# Binder mutations against an Activator of Hsp90 ATPase homologue domain

The target is the Activator of Hsp90 ATPase homologue 1/2-like C-terminal domain-containing protein from Pseudomonadota.

Target sequence: MTEATRAGMTITKTLFLKASPERVWRFLTKKDLLATWFMAGGVDVVEGGDWIAVTNSEGKEGEPVCTGTVKEFTPPADGKDGKLVHSFTHKWLEGVDTLCTWTLVRAEGGTILTLVHSGFERVAENPFAMAADHDKGWDEHFVRLRFVVG

Starting binder sequence: MSYEEWMEEMRRDQVRWLRNGPPPDPSDRKLYENILALLERMAARGEGFTEESREAMERLRRVLEELR

Predicted structure:
């Protein structure tokens, strides 16, 4: 029972990025840099803070579309891997809190970035379809992330 | 709206951000170069090539000129 979330619908992505962990961290935490590959950030991501993405759609500018809270916030440093954990929801997830766990491992030549996005099994309607859609969506985001960081 | 439609709108939001985004910072020159190159790739493939895309590319070229 206590390990059911790993047995559920969990997305795992690993990227080898030609950028320092410190640079990659900025693209996960600075609202304007998030906009270059994911979605406009409503606020910078900080320890204990909100995680908010907003739309820039005409007539709706600044409206939150994805929300969550920061659960773990460990910037990368010499001898220390970076880690960001935040919850994630939006209306297509029916307000169900999913969890994004990002790890940044320093390597010669760059950063090994891992995303683990879990909790889709708790979506009431079509949980597999929702997980599959997010799986595809992360691939699309990561094409852009690889491009803009390196 | 469907999730797929929302994803398409999100791509348009990135273009709008490039058009209306913050003032240039010289330390972000590489960022602006990378974004312009991405838009050029999308245009070459016929993806996202719109009036907004052309305007964003023009803005980025002006930003890079200002940072020269």
């Amino acid at each position: 029972m206590t390990e059911a979330t790993r047995a559920g619908m969990t997305i795992t992505k690993t990227l080898f990025l030609k950028a320092s962990p410190e640079r990659v961290w900025r693209f996960l935490t600075k609202k304007d840099l998030l906009a270059t590959w994911f979605m406009a950030g409503g606020v910078d991501v900080v320890e204990g803070g909100d995680w908010i993405a907003v739309t820039n759609s005409e007539g709706k500018e600044g409206e939150p579309v994805c929300t969550g809270t920061v659960k773990e916030f460990t910037p990368p440093a010499d001898g220390k891997d970076g880690k960001l954990v935040h919850s994630f929801t939006h209306k297509w997830l029916e307000g169900v809190d999913t969890l994004c766990t990002w790890t940044l491992v320093r390597a010669e030549g760059g950063t090994i970035l891992t995303l683990v996005h879990s909790g889709f099994e708790r979506v009431a309607e079509n949980p597999f379809a929702m997980a599959a859609d997010h799986d595809k969506g992360w691939d699309e985001h990561f094409v852009r992330l690889r491009f803009v960081v390196g | 709206m469907s999730y797929e439609e929302w994803m398409e709108e999100m791509r348009r939001d990135q273009v709008r951000w490039l058009r209306n985004g913050p003032p240039p910072d010289p330390s972000d020159r590489k960022l602006y170069e990378n974004i312009l190159a991405l838009l050029e790739r999308m245009a070459a493939r016929g993806e996202g090539f719109t009036e907004e895309s052309r305007e964003a590319m023009e803005r980025l070229r002006r930003v890079l000129e200002e940072l020269r």

All structures and binding effects described here come from computation, and none has been measured.

Candidate 1 combines P22A and I35T. The binder's loop residue P22 grazes target D32, and I35 in helix 2 packs against target T36. Under these mutations, the predicted affinity moves downward. No reliable bound pose emerges, so the new contacts are unknown. A looser loop or a smaller, more polar residue at 35 could be responsible.

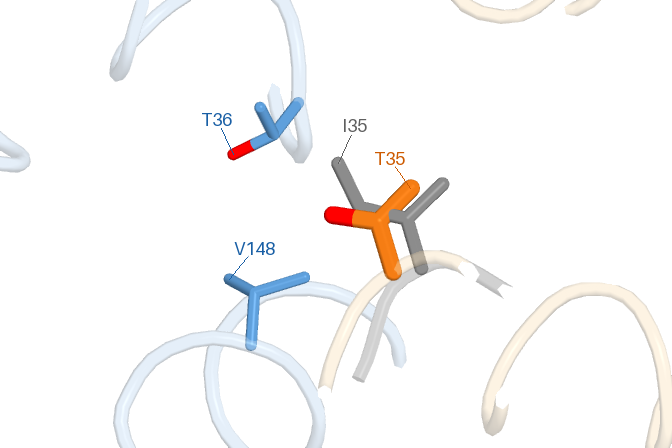
I35T beside target T36 and V148, with the old side chain in gray, the new one in orange and target residues in blue. These views use one predicted model apiece and draw its polar contacts as dashes; the description keeps to bonds found in a majority of the models.

Candidate 2 carries Q14F and N34L. Q14 in helix 1 hydrogen-bonds to target R144 and the W37 backbone, while N34 in helix 2 bonds to the backbone of target V148. Due to this pair, the modelled interaction is undermined, and the binder cannot be placed with confidence. Neither new side chain can form hydrogen bonds like those of the amides, a plausible cost.

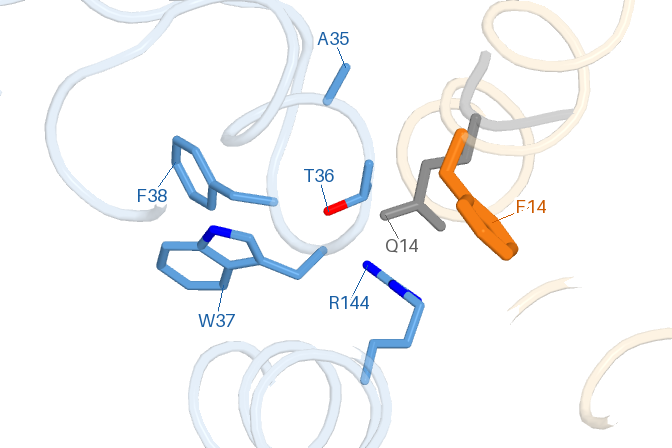
Q14F among target A35, T36, W37, F38 and R144.

Candidate 3 introduces M1L and D13E. The N-terminal M1 rests on target W92, and D13 in helix 1 hydrogen-bonds to target T55 and the backbone of N56 and S57. These mutations are likely, relative to the parent sequence, detrimental to binding. The pose is uncertain. Glutamate keeps the charge, but its extra carbon may push the carboxylate out of register with the target loop.

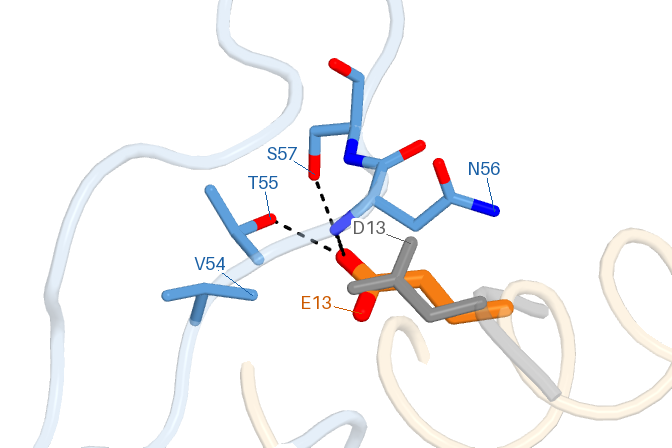
D13E next to target V54, T55, N56 and S57.

Candidate 4 tests S2V and L31V. S2 only brushes target W92, while L31 in helix 2 lies against target F27, L33 and T36. Under these mutations, the computed affinity hardly moves. V2 packs on W92, and V31 keeps F27 and L33 but loses T36. Small gains and losses may cancel, and the parent sequence stays.

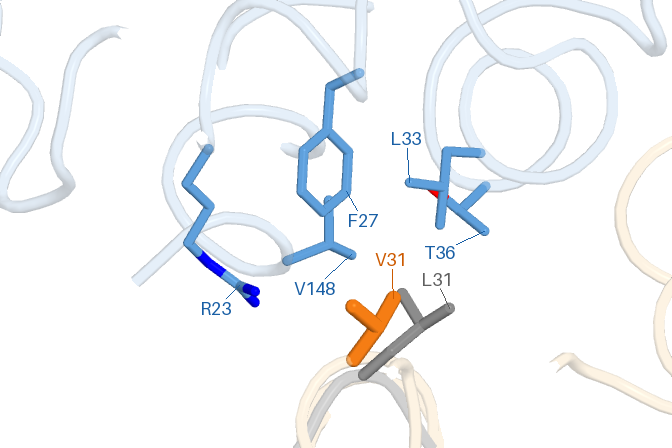
L31V with target R23, F27, L33, T36 and V148.

Candidate 5 pairs R16K with D28N. R16 in helix 1 leans on target N56, and D28 in the binder's loop forms a salt bridge with target R26. Due to these mutations, the interaction is predicted to be undermined, with no dependable pose. Lysine preserves a charge whereas asparagine removes one, making the salt bridge the more obvious suspect.

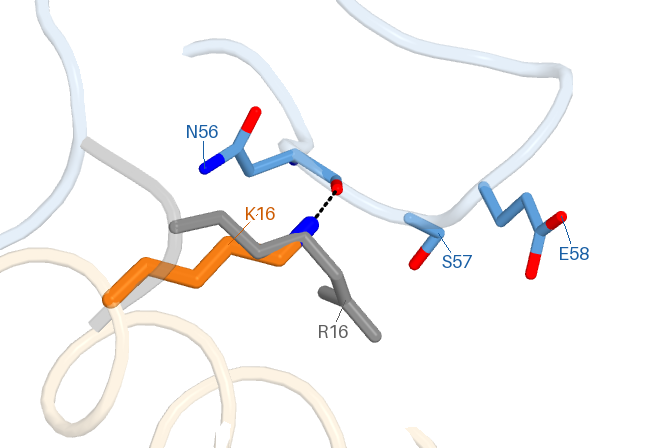
R16K near target N56, S57 and E58.

Candidate 6 makes W6Y and D13Y in helix 1. W6 nestles among target M39, V65, C66, H90 and W92, while D13 bonds to the target's T55–S57 loop. The pair is predicted to be detrimental to binding, and the binder's placement is unresolved. Tyrosine may fill the tryptophan's site less fully, while being too bulky to mimic aspartate.

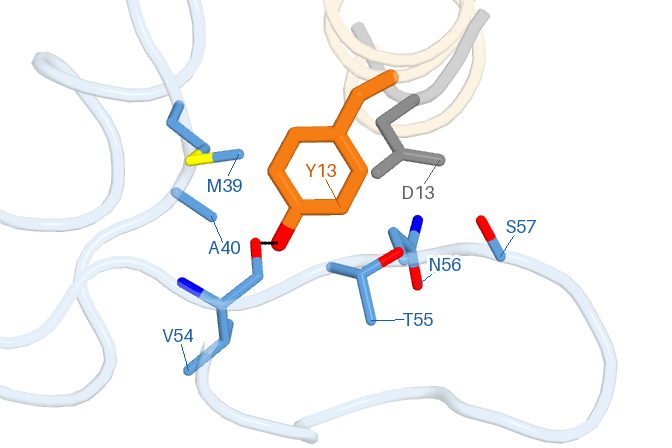
D13Y with target M39, A40 and V54 through S57.

Candidate 7 brings K30R and R41F to helix 2. K30 lightly touches target R23 and G150, and R41 packs against target F147. Under these mutations, the predicted affinity moves sharply upward. R30 merely grazes G150, while F41 packs on both V143 and F147 of the target. An aromatic ring probably suits this hydrophobic patch better than a charged group, although the mutations are not tested separately. This becomes the parent sequence.

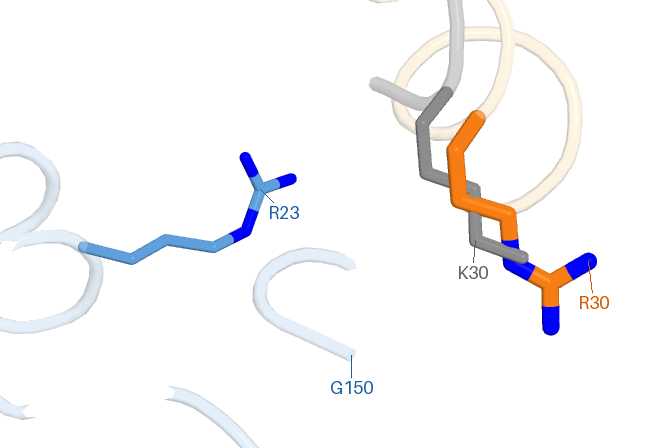
K30R beside target R23 and G150.

Candidate 8 adds A37V and L38E. Both helix 2 residues pack against target F147, and L38 also lies along target R144. Due to these mutations, the modelled interaction is severely undermined, and no trustworthy pose is found. Burying a carboxylate against F147 would be costly even with an arginine nearby, and branched valine may also fit the helix less well than alanine.

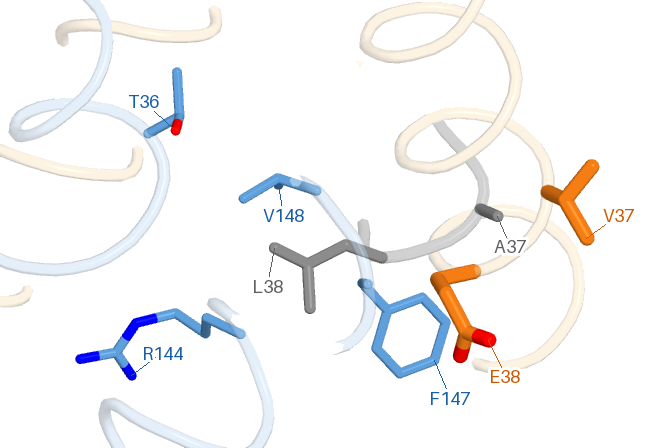
L38E and A37V laid onto the earlier design's pose, with target T36, R144, F147 and V148.

Candidate 9 combines W17L and P23L. W17 in helix 1 covers target D32 and A35, while the loop residue P23 makes no lasting contact. These mutations are likely, relative to the parent sequence, highly beneficial for binding. L17 packs on target N56 instead, L23 stays clear of the target, and binder Q14 gains a bond to the target's F38 backbone while losing one to T36. Helix 1 may settle differently, but the contacts do not explain so large a gain. Both mutations are carried forward.

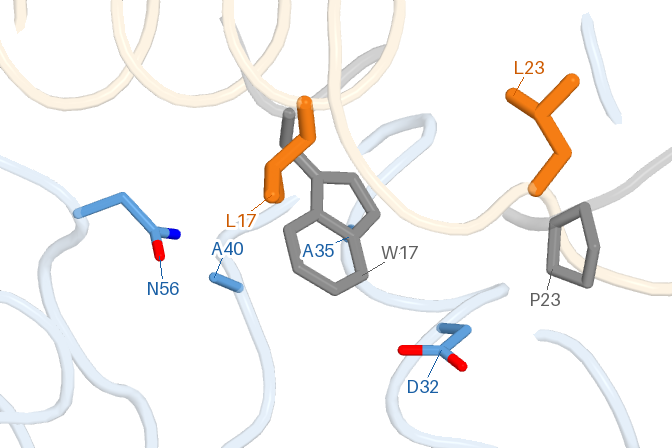
W17L and P23L with target D32, A35, A40 and N56.

Candidate 10 carries Y3L and Q14E in helix 1. Y3 packs against target H90, W92, D133 and H134, and Q14 bonds to the backbone of target W37 and F38. Under this pair, the computed affinity moves steeply downward. L3 loses both histidines, and E14 trades the backbone bonds for a salt bridge with target R144. The new charge pair apparently cannot make up for what is lost.

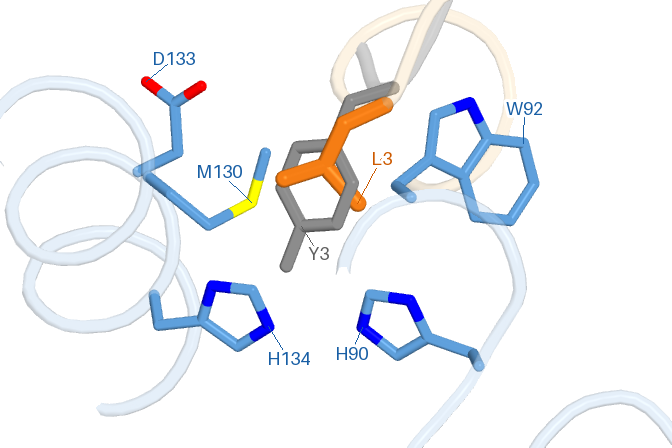
Y3L among target H90, W92, M130, D133 and H134.

Candidate 11 tests R30K and F41W. In the current parent sequence, R30 packs on target R23 and bonds to the backbone of target K18 and G150, while F41 rests on target F147. The predicted interaction is essentially undisturbed by these mutations. K30 only skims G150, and W41 packs on target V143 and F147. Lysine's return without evident cost suggests that the aromatic residue at 41 drove candidate 7's gain. The parent sequence is kept.

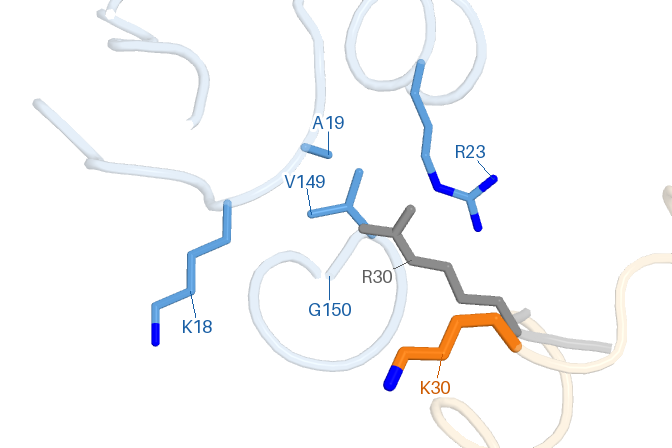
R30K with target K18, A19, R23, V149 and G150.

Candidate 12 introduces Q14R and L17Y. Q14 bonds to the target's W37 and F38 backbone, and L17 touches target N56. These mutations are likely, relative to the parent sequence, beneficial for binding. R14 packs against target W37 and R144, despite sharing the latter's charge. Y17 lies on target D32, A35 and A40 and hydrogen-bonds to D32. The added packing and polar bond may together outweigh the repulsion, and this becomes the parent sequence.

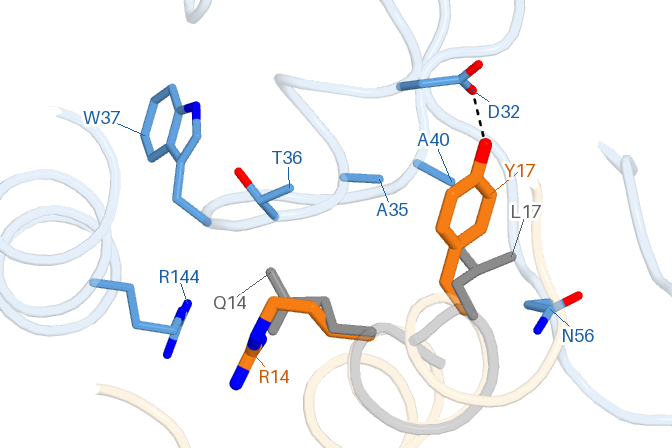
Q14R and L17Y with target D32, A35, T36, W37, A40, N56 and R144.

Candidate 13 makes R14S and L38N. R14 packs on target W37 and R144, and L38 on target R144 and F147. Under these mutations, the predicted affinity moves downward. Both new residues hydrogen-bond to R144, and N38 still touches F147, but S14 gives up arginine's packing. Small polar groups seem a poor exchange for the surface covered by the larger side chains.

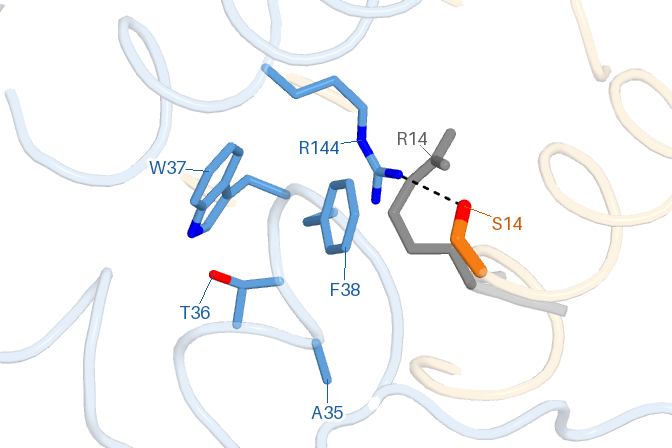
R14S among target A35, T36, W37, F38 and R144.

Candidate 14 pairs M10I with N34F. M10 in helix 1 contacts target M39, while N34 packs on target F147 and V148 and bonds to the V148 backbone. Due to this pair, the modelled interaction is undermined. I10 keeps M39, and F34 spreads over target V148, V149 and G150 without the hydrogen bond. Together with candidate 2, this suggests that position 34 benefits from a polar amide.

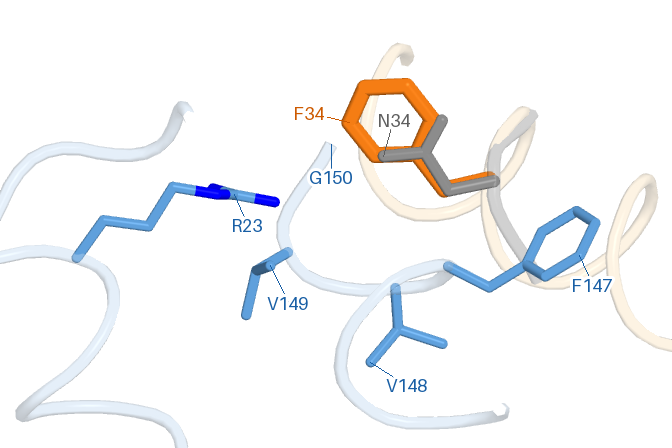
N34F with target R23 and F147 through G150.

Candidate 15 places L38V and M42W in helix 2. L38 lies against target R144 and F147, while M42 has no persistent target contact. These mutations are expected to be detrimental to binding. V38 keeps both partners and W42 reaches target E140, so the contacts offer no clear explanation. Valine's shorter reach and lower helix propensity may contribute.

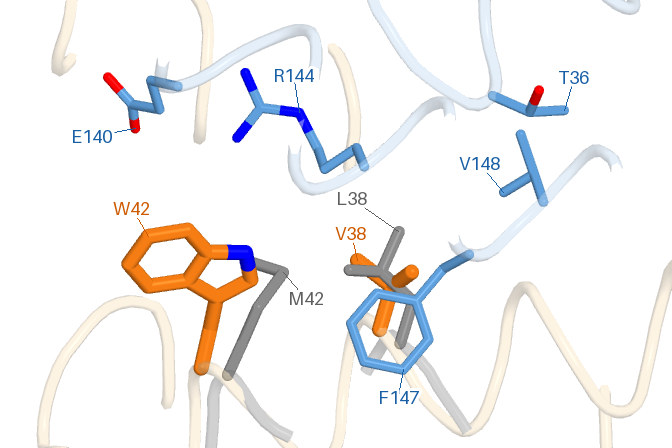
L38V and M42W with target T36, E140, R144, F147 and V148.

Candidate 16 combines S2N and D13P. S2 brushes target W92, and D13 is hydrogen-bonded into the target's T55–S57 loop. Under these mutations, the computed affinity moves far downward. N2 remains peripheral, but P13 loses the loop and only grazes target R144, while binder W6 leaves target M39. Proline removes the carboxylate and probably distorts helix 1, shifting the pose.

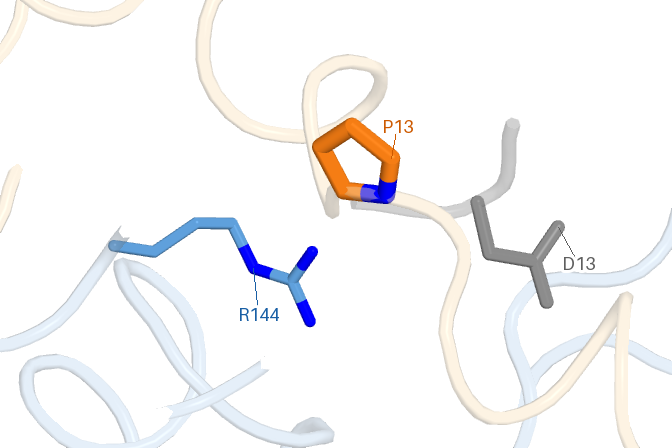
D13P near target R144, with the old binder laid onto the new pose.

Candidate 17 carries L18M and L31V. L18 in helix 1 scarcely reaches target T36, and L31 packs against target F27 and L33. Due to these mutations, the predicted interaction is strongly undermined. M18 packs on T36, while V31 keeps L33 but loses F27. Valine retained F27 when it was tolerated in candidate 4, so that lost contact may matter here, though L18M could equally be responsible.

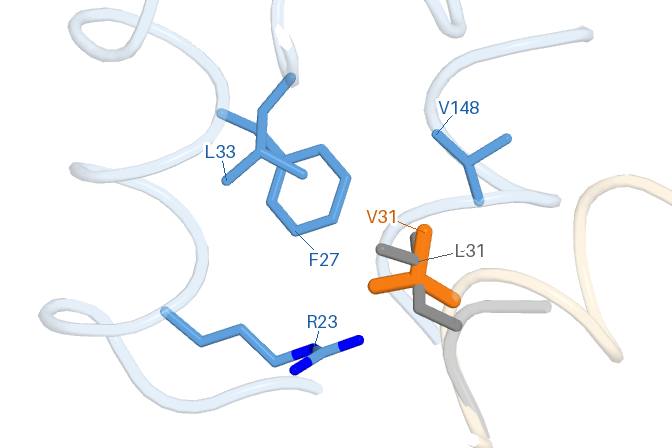
L31V beside target R23, F27, L33 and V148.

Candidate 18 tests I35S and A37E. In helix 2, I35 packs on target T36 and A37 on target F147. The pair is likely, relative to the parent sequence, detrimental to binding. S35 loses T36 and only skims target V148, while E37 stays against F147. Reduced hydrophobic packing and a charge beside an aromatic ring are both plausible causes.

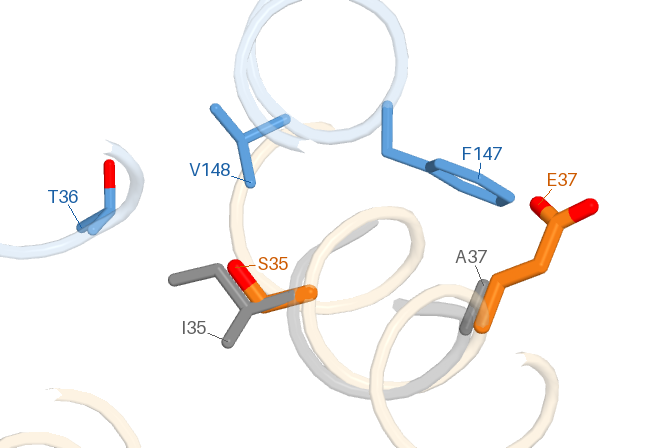
I35S and A37E with target T36, F147 and V148.

Candidate 19 makes P22Y and D28N in the binder's loop. P22 grazes target D32, and D28 now forms its salt bridge with target R23. Under these mutations, the predicted affinity moves sharply downward. Y22 barely reaches target D32 and T36, N28 has no stable partner, and binder P24 comes away from target D32 and L33. The loop probably suffers from losing its charge pair, its proline-imposed shape, or both.

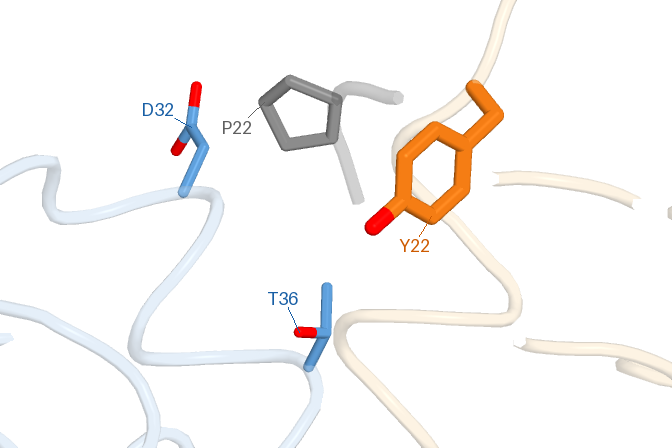
P22Y near target D32 and T36, with the old binder laid onto the new pose.

The best design overall is candidate 12, which carries Q14R, W17Y, P23L, K30R and R41F relative to the start. It is predicted to bind far better than the starting binder, with a confidently modelled interface.

Final binder sequence: MSYEEWMEEMRRDRVRYLRNGPLPDPSDRRLYENILALLEFMAARGEGFTEESREAMERLRRVLEELR

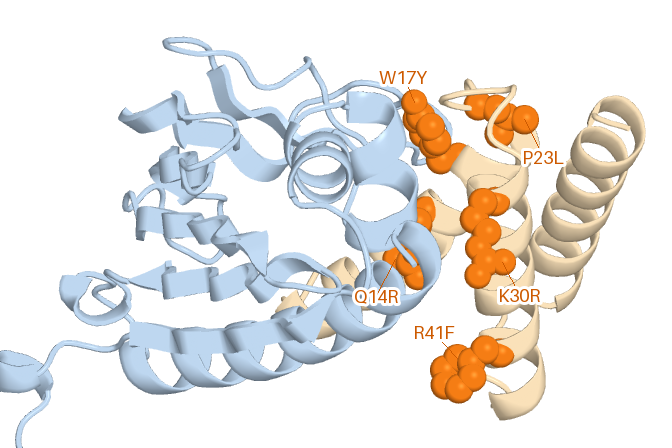
The final complex, with the target in pale blue, the binder in pale orange and side chains that differ from the start as orange spheres.

Because every candidate changes a pair of residues, preferences at single positions remain inferences. Along helix 1, the predictions favor large aromatics at binder positions 3 and 6, around target H90 and W92. They favor aspartate at 13 for the target's T55–S57 loop, where glutamate, tyrosine and proline all appear in poorer candidates. Arginine at 14, against target W37 and R144, works well together with tyrosine at 17, which bonds to target D32.

In the binder's loop, the predictions favor keeping P22 and the charge of D28, which faces target arginines. Leucine at 23 accompanies a large predicted gain without steadily touching the target.

Along helix 2, the predictions favor hydrophobic packing: L31 on target F27 and L33, I35 on target T36, and a small A37, L38 and an aromatic residue at 41 around target F147. Binder N34 supplies a polar bond to the target's V148 backbone, while position 30 appears to accept lysine or arginine. The changes to avoid are polar or charged replacements at 35, 37 and 38, hydrophobic replacements at 34, and giving up established packing for a new hydrogen bond or salt bridge to target R144.